A shallow protein surface poses an awkward chemical problem: a binder has to cover small hydrophobic side chains while satisfying the polar groups scattered among them. The site on this target, a eukaryotic UBC core domain-containing protein, offered such a mixture. A helix rich in alanine, serine and threonine lay beside loops carrying isoleucine, tyrosine and aspartates.

Target sequence: MILPWDGGTFKLTLQFTEDYPNKPPTVRFVSRMFHPNIYADGSICLDILQNQWSPIYDVAAILTSIQSLLCDPNPNSPANSEAARMFSENKREYNRRVREIVEQSWTAD

Starting nanobody (VHH): QLQLVESGGGLVQAGGSMRLSCAASRNIDAYEMGWHRQAPGKQRELVAKIFLTSALYADSVKGRFTISRDNTKNTVYLQMNSLKVEDTAVYYCAARKLSTGSEYWGQGTQVTVSS

Modelled complex:
Amino acid sequence: MILPWDGGTFKLTLQFTEDYPNKPPTVRFVSRMFHPNIYADGSICLDILQNQWSPIYDVAAILTSIQSLLCDPNPNSPANSEAARMFSENKREYNRRVREIVEQSWTAD
Amino acid sequence: QLQLVESGGGLVQAGGSMRLSCAASRNIDAYEMGWHRQAPGKQRELVAKIFLTSALYADSVKGRFTISRDNTKNTVYLQMNSLKVEDTAVYYCAARKLSTGSEYWGQGTQVTVSS
Repeated sequence: MILPWDGGTFKLTLQFTEDYPNKPPTVRFVSRMFHPNIYADGSICLDILQNQWSPIYDVAAILTSIQSLLCDPNPNSPANSEAARMFSENKREYNRRVREIVEQSWTAD
Repeated sequence: QLQLVESGGGLVQAGGSMRLSCAASRNIDAYEMGWHRQAPGKQRELVAKIFLTSALYADSVKGRFTISRDNTKNTVYLQMNSLKVEDTAVYYCAARKLSTGSEYWGQGTQVTVSS
């Protein structure tokens, strides 16, 4: 990931149920995020965690998909309207805000 | 746009083997790749799909077909063994970007299995 998210260290939780891998785990960022598809509470608007889940997706697949989402926001699944607007209307400011979040990730407990 | 080009199809005798290739125009690390097929008069059906190293197969091909990928070549393969006449179809390579759900399809390659 060479985009503005590069170099960040972000914590997320995966909560599995007895129905895994037939149902997806619940995935939530603990770290503070600023991204069009990530809600304020850290939950992620990503269809493979919802209605497009497949039993062949393991932890690596989930993390790879989230990494791809960070780099390529989905305009059809807005979860943070400020981030979504900034991404579409002022990409330079969006990138600067993301870099602030990345720097925060280095010093946050 | 992701472009997909299939190759390797043709005529093969029943019981034989054939390997299909799907060349992608760019990196496929974040894509779920798959093979579908459409026999004359039938609906297109999933044959196999793969994301990273995990694969899923249609019941009709389990044990006979193997999907694999080489991300350094941006290429997906379908190894087809113990071919049956019923496997005759146009085989399509497909890609789905997991983060957005965008789908991309190749033009297809004909596989004909003769008895």

Residues are numbered sequentially along each chain, not by an antibody scheme. All structures and binding effects here were computed, and none was measured.

At the start, the nanobody's CDR2 loop covered the target from Ile56 to Thr64, Glu32 in CDR1 hydrogen-bonded to target Tyr57, and CDR3 reached target Asp47 and the stretch from Ser68 to Asn74. A script made each design by mutating the best one so far, called the template.

## Positions 52 and 99

Changing binder leucine 52 to arginine and serine 99 to threonine was disfavored by the calculation. Leu52 in CDR2 had rested on target Ala60 and Ala61, while Ser99 in CDR3 had hydrogen-bonded to target Ser68 and touched Leu69. The mutant could not be placed reliably. A charge may suit those alanines poorly, but either mutation could have been responsible.

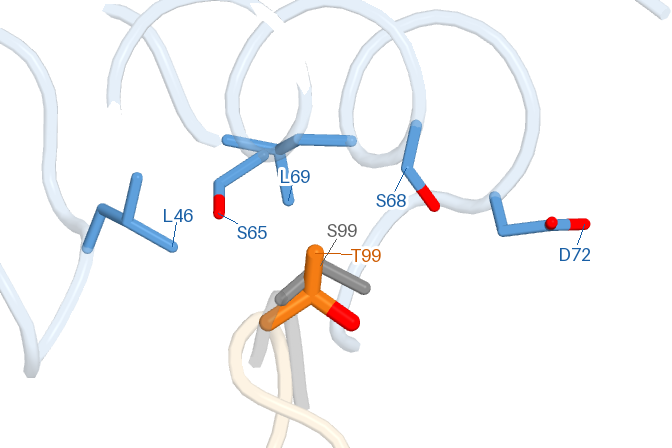
Serine 99 to threonine, with the old side chain gray, the new one orange and target residues, including Ser68, Leu69 and Asp72, blue. Here and below, any dashes link polar atoms that lie close in one sampled model; the description keeps to bonds found in a majority of the models.

## Position 51

Mutating phenylalanine 51 to leucine in CDR2 was predicted to boost binding greatly. The leucine kept the ring's contacts with target Tyr57 and Ala61 but gave up Thr64. Binder Leu52 shifted from target Ala61 to Thr64, binder Ser99 gained a hydrogen bond to the backbone of target Asp72, and binder Leu98 left target Ile48 and Tyr57. A smaller side chain perhaps let both loops settle better along the helix. This design became the template.

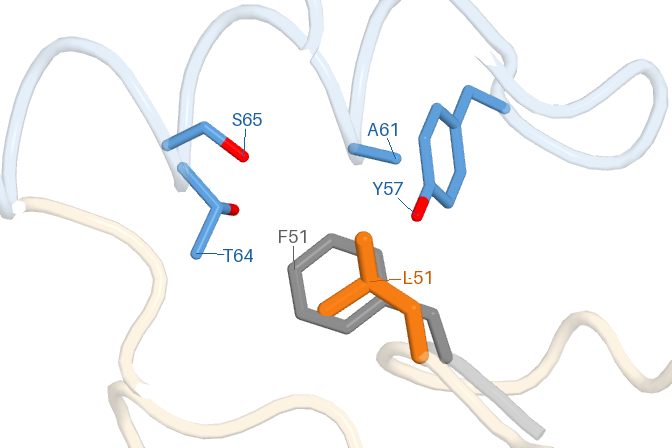
Phenylalanine 51 to leucine, beside target Tyr57, Ala61 and Thr64.

## Positions 96 and 99

The calculation strongly disfavored arginine 96 to serine combined with serine 99 to glycine, both in CDR3. Arg96 had formed a salt bridge with target Asp47 and leaned on Gln52, and Ser99 had met target Leu69 and Asp72. No dependable binding arrangement emerged. Serine lacks arginine's charge and reach, and glycine may also have loosened the loop.

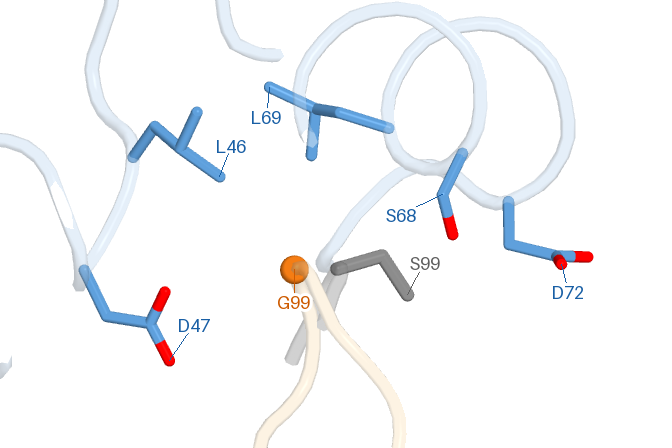
Serine 99 to glycine, near target Ser68, Leu69 and Asp72.

## Position 98

Leucine 98 to phenylalanine, also in CDR3, was predicted to destabilize the complex severely. The template's leucine lay against target Ser65, whereas the mutant's position on the target was uncertain. Both residues are hydrophobic, so the likelier difficulty was fitting a broad, rigid ring so close to the helix.

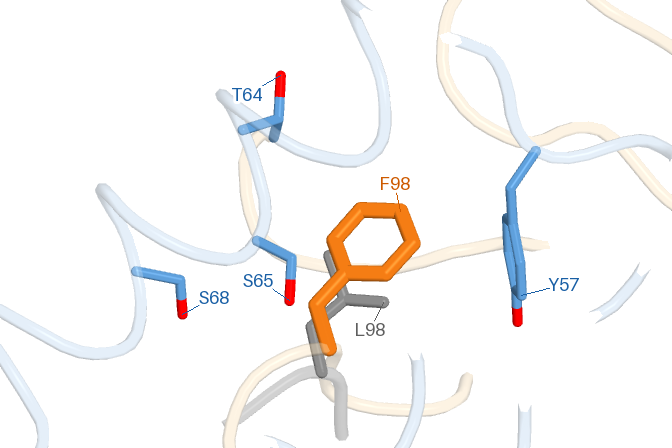
Leucine 98 to phenylalanine, with target Tyr57, Thr64, Ser65 and Ser68.

## Position 29

In CDR1, aspartate 29 to tyrosine left predicted binding essentially unchanged. The aspartate had only grazed target Thr64, and the tyrosine made fuller contact. However, binder Ser99 lost its packing and backbone hydrogen bond with target Asp72. The gain and loss may have canceled out, and the mutation was not kept.

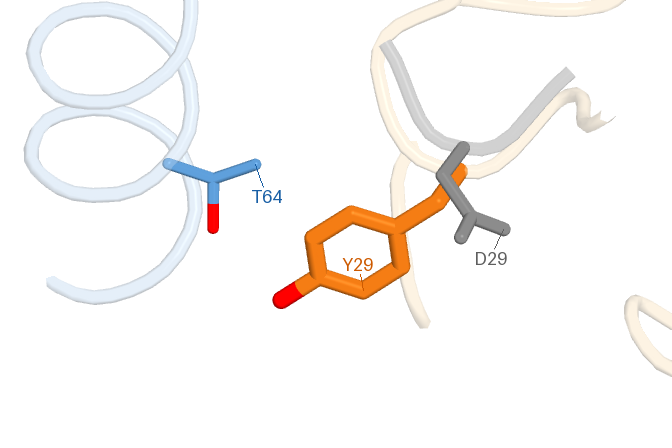
Aspartate 29 to tyrosine, next to target Thr64.

## Positions 54 and 96

Predicted binding diminished sharply with serine 54 to tyrosine in CDR2 and arginine 96 to threonine in CDR3. Ser54 had sat against target Ile56, and Arg96 had paired with target Asp47. The mutant gave no trustworthy complex. Threonine cannot make that salt bridge, and tyrosine needs far more room than serine, but their effects could not be separated.

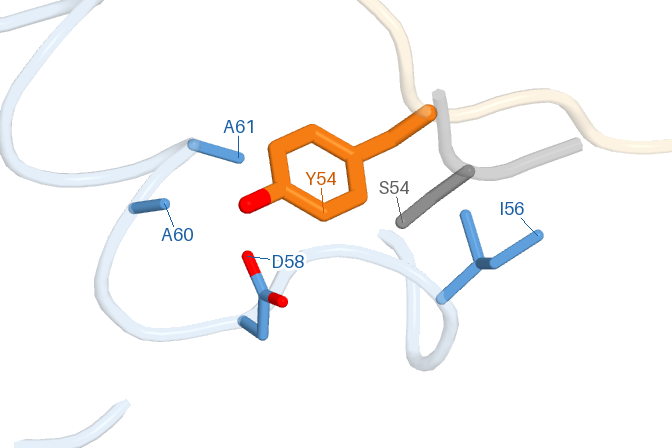
Serine 54 to tyrosine, near target Ile56, Asp58, Ala60 and Ala61.

## Aromatic rings at 54 and 96

A design with binder serine 54 to phenylalanine and arginine 96 to tyrosine was heavily disfavored by the calculation. In principle, phenylalanine could offer target Ile56 more hydrophobic surface than serine had, but tyrosine removed the charge facing target Asp47. The modelled arrangement was too uncertain to show where either ring went.

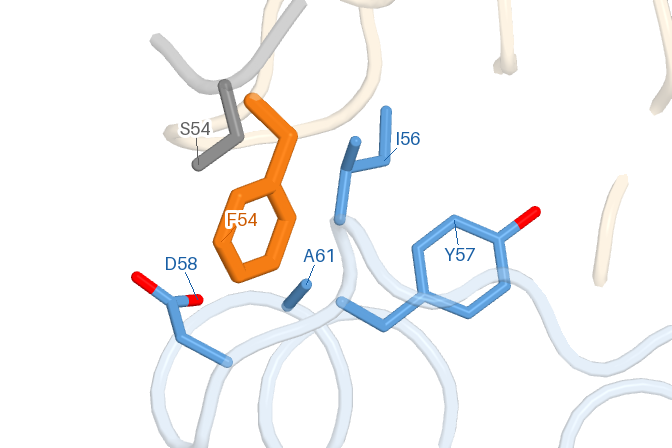
Serine 54 to phenylalanine, laid onto the earlier design's pose, with target Ile56, Tyr57, Asp58 and Ala61.

## Position 96 alone

By itself, binder arginine 96 to tyrosine was predicted to diminish binding greatly. The arginine's contacts with target Asp47 and Gln52 gave way to an interface that could not be modelled with confidence. This mutation was thus sufficient for a large loss without any change at position 54. Every replacement tried for Arg96 was uncharged, which suggests that the salt bridge mattered.

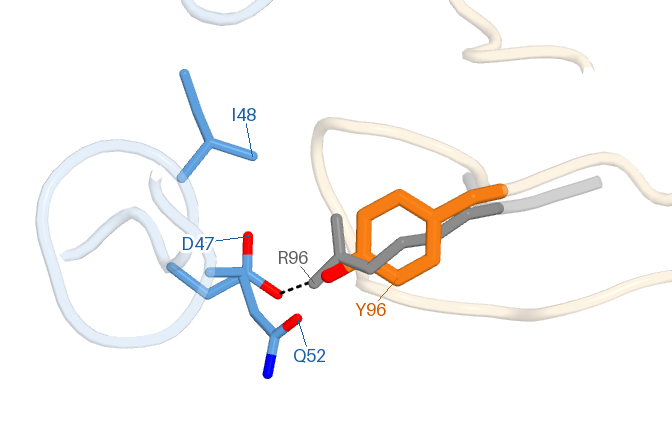
Arginine 96 to tyrosine, with target Asp47, Ile48 and Gln52.

## Position 100

Swapping threonine 100 to isoleucine in CDR3 was strongly disfavored by the calculation. Thr100 had nestled against Asn74 in a target loop, and the mutant found no well-defined placement. A small side chain with a hydroxyl may suit that polar neighbor better than a larger hydrocarbon does, although the threonine showed no hydrogen bond to the target.

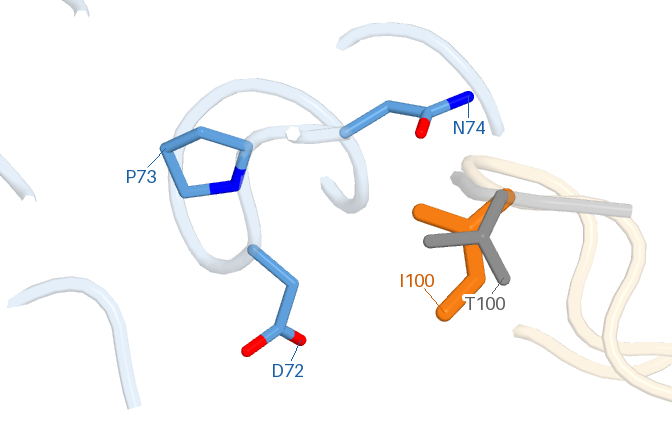
Threonine 100 to isoleucine, beside target Asp72, Pro73 and Asn74.

## Positions 99 and 100

Together, binder serine 99 to isoleucine and threonine 100 to valine were predicted to destabilize the complex greatly. The original pair had touched target Leu69, Asp72 and Asn74, and no reliable contacts could be assigned to the replacements. Valine is close to threonine in shape, so lost polarity at either position, or extra bulk at 99, seemed a plausible cause.

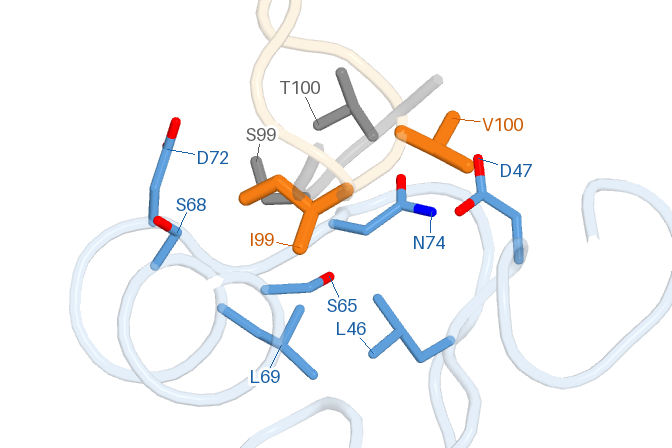
Serine 99 to isoleucine and threonine 100 to valine, near target Leu69, Asp72 and Asn74.

## Positions 51 and 56

In CDR2, leucine 51 to phenylalanine with leucine 56 to glutamate sharply diminished predicted binding. Phe51 exchanged target Tyr57 for Thr64, while Glu56 still touched target Ile56, now placing a charge beside it. In CDR3, Leu98 moved from target Ser65 back to Ile48 and Tyr57, and Arg96 lost its salt bridge to target Asp47. The ring appeared to undo the earlier rearrangement, though the glutamate may have contributed.

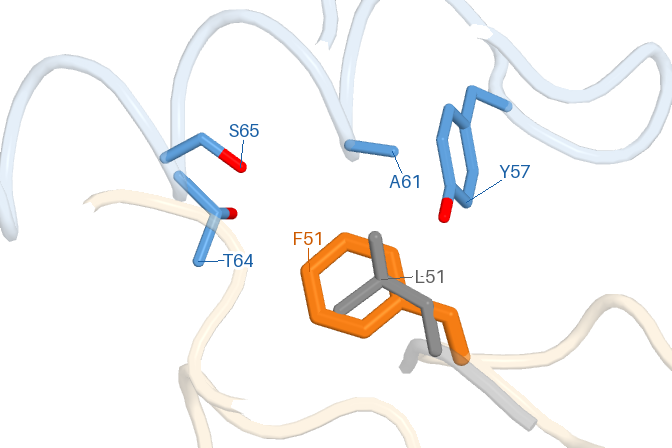
Leucine 51 to phenylalanine, among target Tyr57, Ala61, Thr64 and Ser65.

## Positions 49 and 99

The calculation heavily disfavored binder lysine 49 to phenylalanine plus serine 99 to glycine. Lys49 in CDR2 had lain against target Ile56, and Ser99 had hydrogen-bonded to the backbone of target Asp72. As in the earlier design containing Gly99, no convincing complex resulted. That cast suspicion on the glycine, but it was never tested alone.

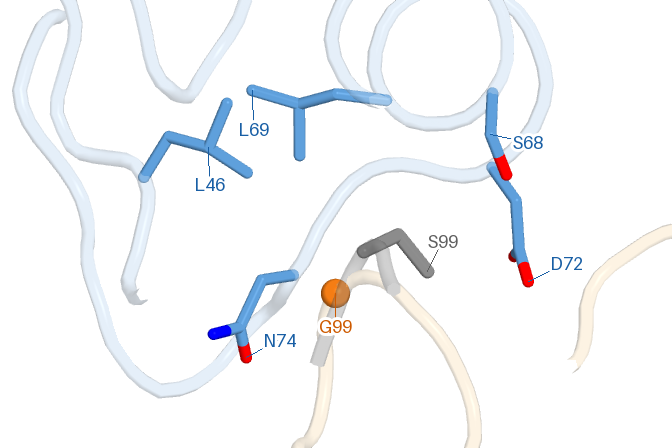
Serine 99 to glycine, with target Leu69, Asp72 and Asn74.

## Positions 30 and 102

Alanine 30 to tyrosine in CDR1, together with serine 102 to glutamate in CDR3, was predicted to stabilize the complex. Where Ala30 had scarcely reached target Ser68, Tyr30 spread across Thr64, Gln67 and Ser68, on neighboring turns of the helix. Binder position 102 made no persistent target contact before or after. The ring's wider coverage was the more visible explanation, although neither mutation was isolated. Both entered the template.

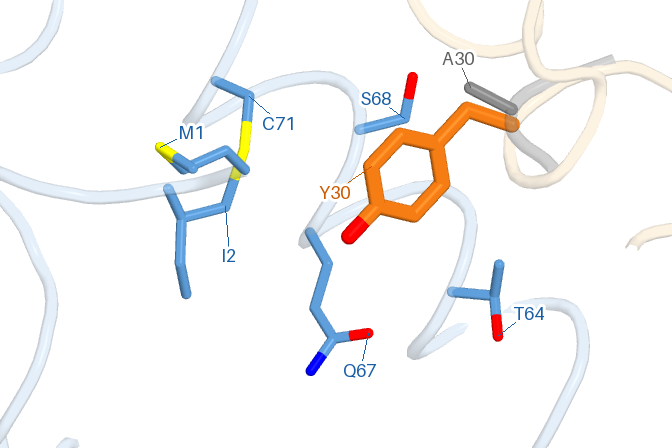
Alanine 30 to tyrosine, beside target Thr64, Gln67 and Ser68.

## Positions 30 and 51

Binder tyrosine 30 to tryptophan and leucine 51 to phenylalanine were predicted to destabilize the complex severely. Trp30 covered the same target residues as the tyrosine, but Phe51 again traded target Tyr57 for Thor64. Binder Leu98 left target Thor64 and Ser65 for Tyr57, and binder Ser99 switched its hydrogen bond from the target's Asp72 backbone to Ser68. The recurring pattern implicated Phe51 without clearing the tryptophan.

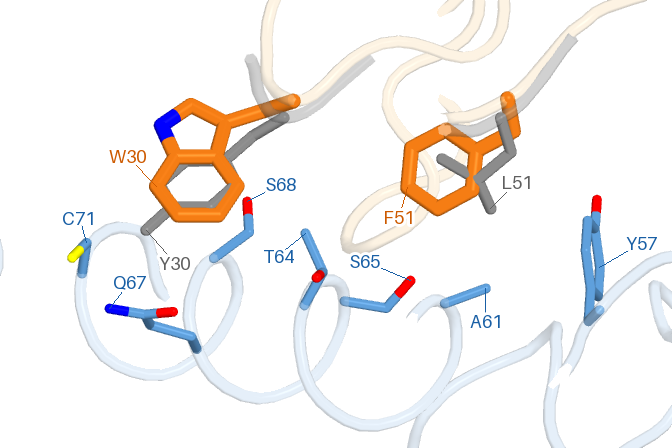
Tyrosine 30 to tryptophan and leucine 51 to phenylalanine, with target Tyr57, Ala61, Thr64, Gln67 and Ser68.

## Positions 30 and 56

Combining binder tyrosine 30 to threonine with leucine 56 to glutamate was strongly disfavored by the calculation. The shorter Thr30 reached only target Ser68, giving up Thr64 and Gln67. Glu56 stayed against target Ile56 and added a hydrogen bond to target Ser54, while the binder's own Ser54 bonded to the backbone of target Ile56. These gains apparently could not offset the reduced helix coverage, the charge beside a hydrophobic residue, or both.

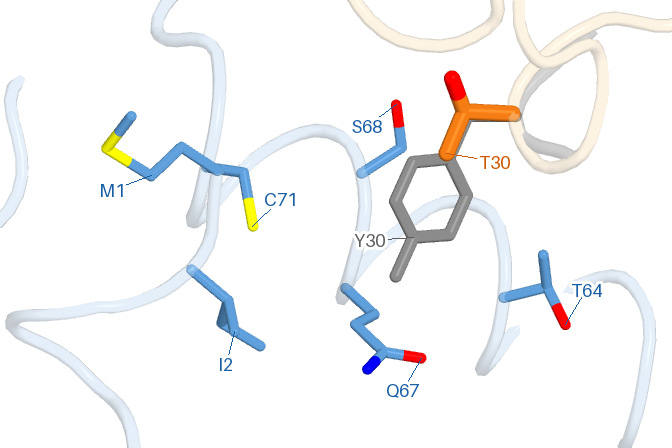
Tyrosine 30 to threonine, near target Thr64, Gln67 and Ser68.

## Positions 53 and 54

The CDR2 mutations threonine 53 to aspartate and serine 54 to asparagine were predicted to boost binding. Asn54 retained the serine's contact with target Ile56 and added hydrogen bonds to that residue's backbone and to Asp58. Binder Lys49 also gained a hydrogen bond to target Ser54, and binder Leu52 regained target Ala61. Neither residue at position 53 engaged the target consistently. An amide, able to donate and accept hydrogen bonds, plausibly suited this target loop, though Asp53 could have helped indirectly. The pair was carried forward.

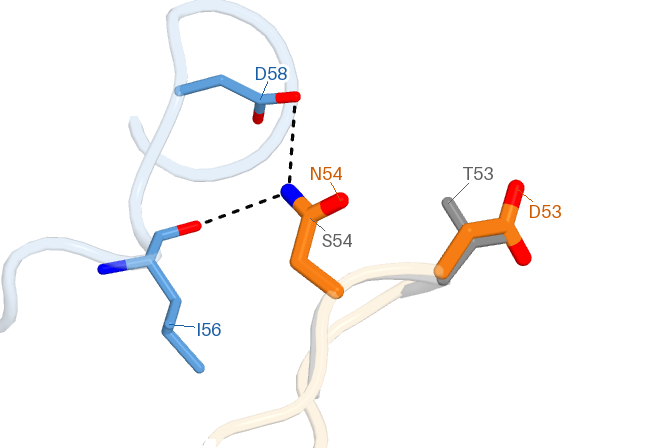
Serine 54 to asparagine and threonine 53 to aspartate, beside target Ile56 and Asp58.

## Positions 49 and 52

The calculation disfavored lysine 49 to glutamine with leucine 52 to methionine, both in CDR2. Gln49 lost the lysine's hydrogen bond to target Ser54 and its contact with Ile56. Met52 kept target Ala60 and Thor64 but missed Ala61. Glutamine may have been too short, and unbranched methionine a poorer match for the helix. The template stayed as it was.

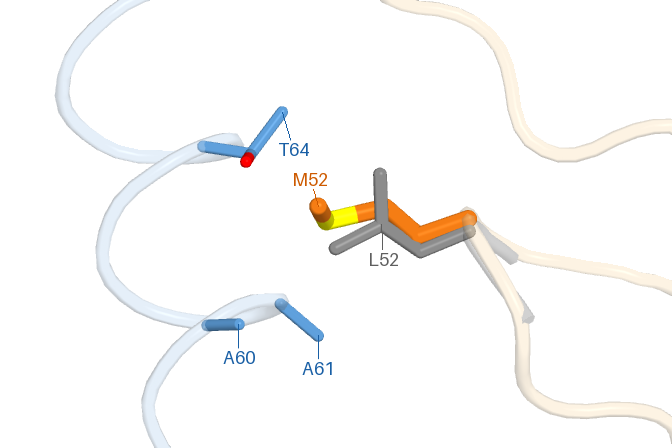
Leucine 52 to methionine, with target Ala60, Ala61 and Thor64.

## What the predictions favored

The best design came from the mutations at positions 53 and 54, and the calculation favored it far above the starting nanobody. It carried alanine 30 to tyrosine, phenylalanine 51 to leucine, threonine 53 to aspartate, serine 54 to asparagine and serine 102 to glutamate, and its interface was modelled with confidence.

Final sequence: QLQLVESGGGLVQAGGSMRLSCAASRNIDYYEMGWHRQAPGKQRELVAKILLDNALYADSVKGRFTISRDNTKNTVYLQMNSLKVEDTAVYYCAARKLSTGEEYWGQGTQVTVSS

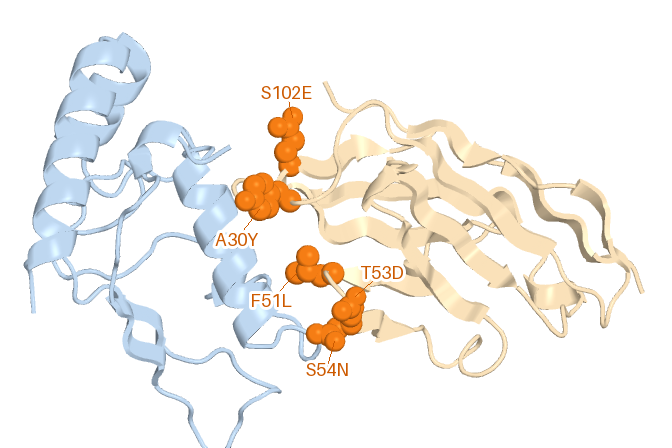
The whole final complex, with the target pale blue, the binder pale orange and the side chains that differ from the start as orange spheres.

Along the target's helix, the predictions favored leucines at binder positions 51, 52 and 98, with a tyrosine at 30 spanning target Thr64, Gln67 and Ser68. Around the loop bearing target Ile56, they favored a mix of packing and hydrogen bonds from the binder's long Lys49, amide-bearing Asn54 and hydrophobic Leu56. Binder Glu32 kept its hydrogen bond to target Tyr57 but was never varied. In CDR3, the preferred arrangement set positive Arg96 against target Asp47, with small, polar Ser99 and Thr100 by target Asp72 and Asn74.

The clearest things to avoid, each disfavored in a single-mutation comparison, were phenylalanine at binder position 51 or 98, tyrosine at 96 and isoleucine at 100. Glutamate at 56 and replacements at 49, 52 or 99 were disfavored only in combinations, so those warnings were less certain.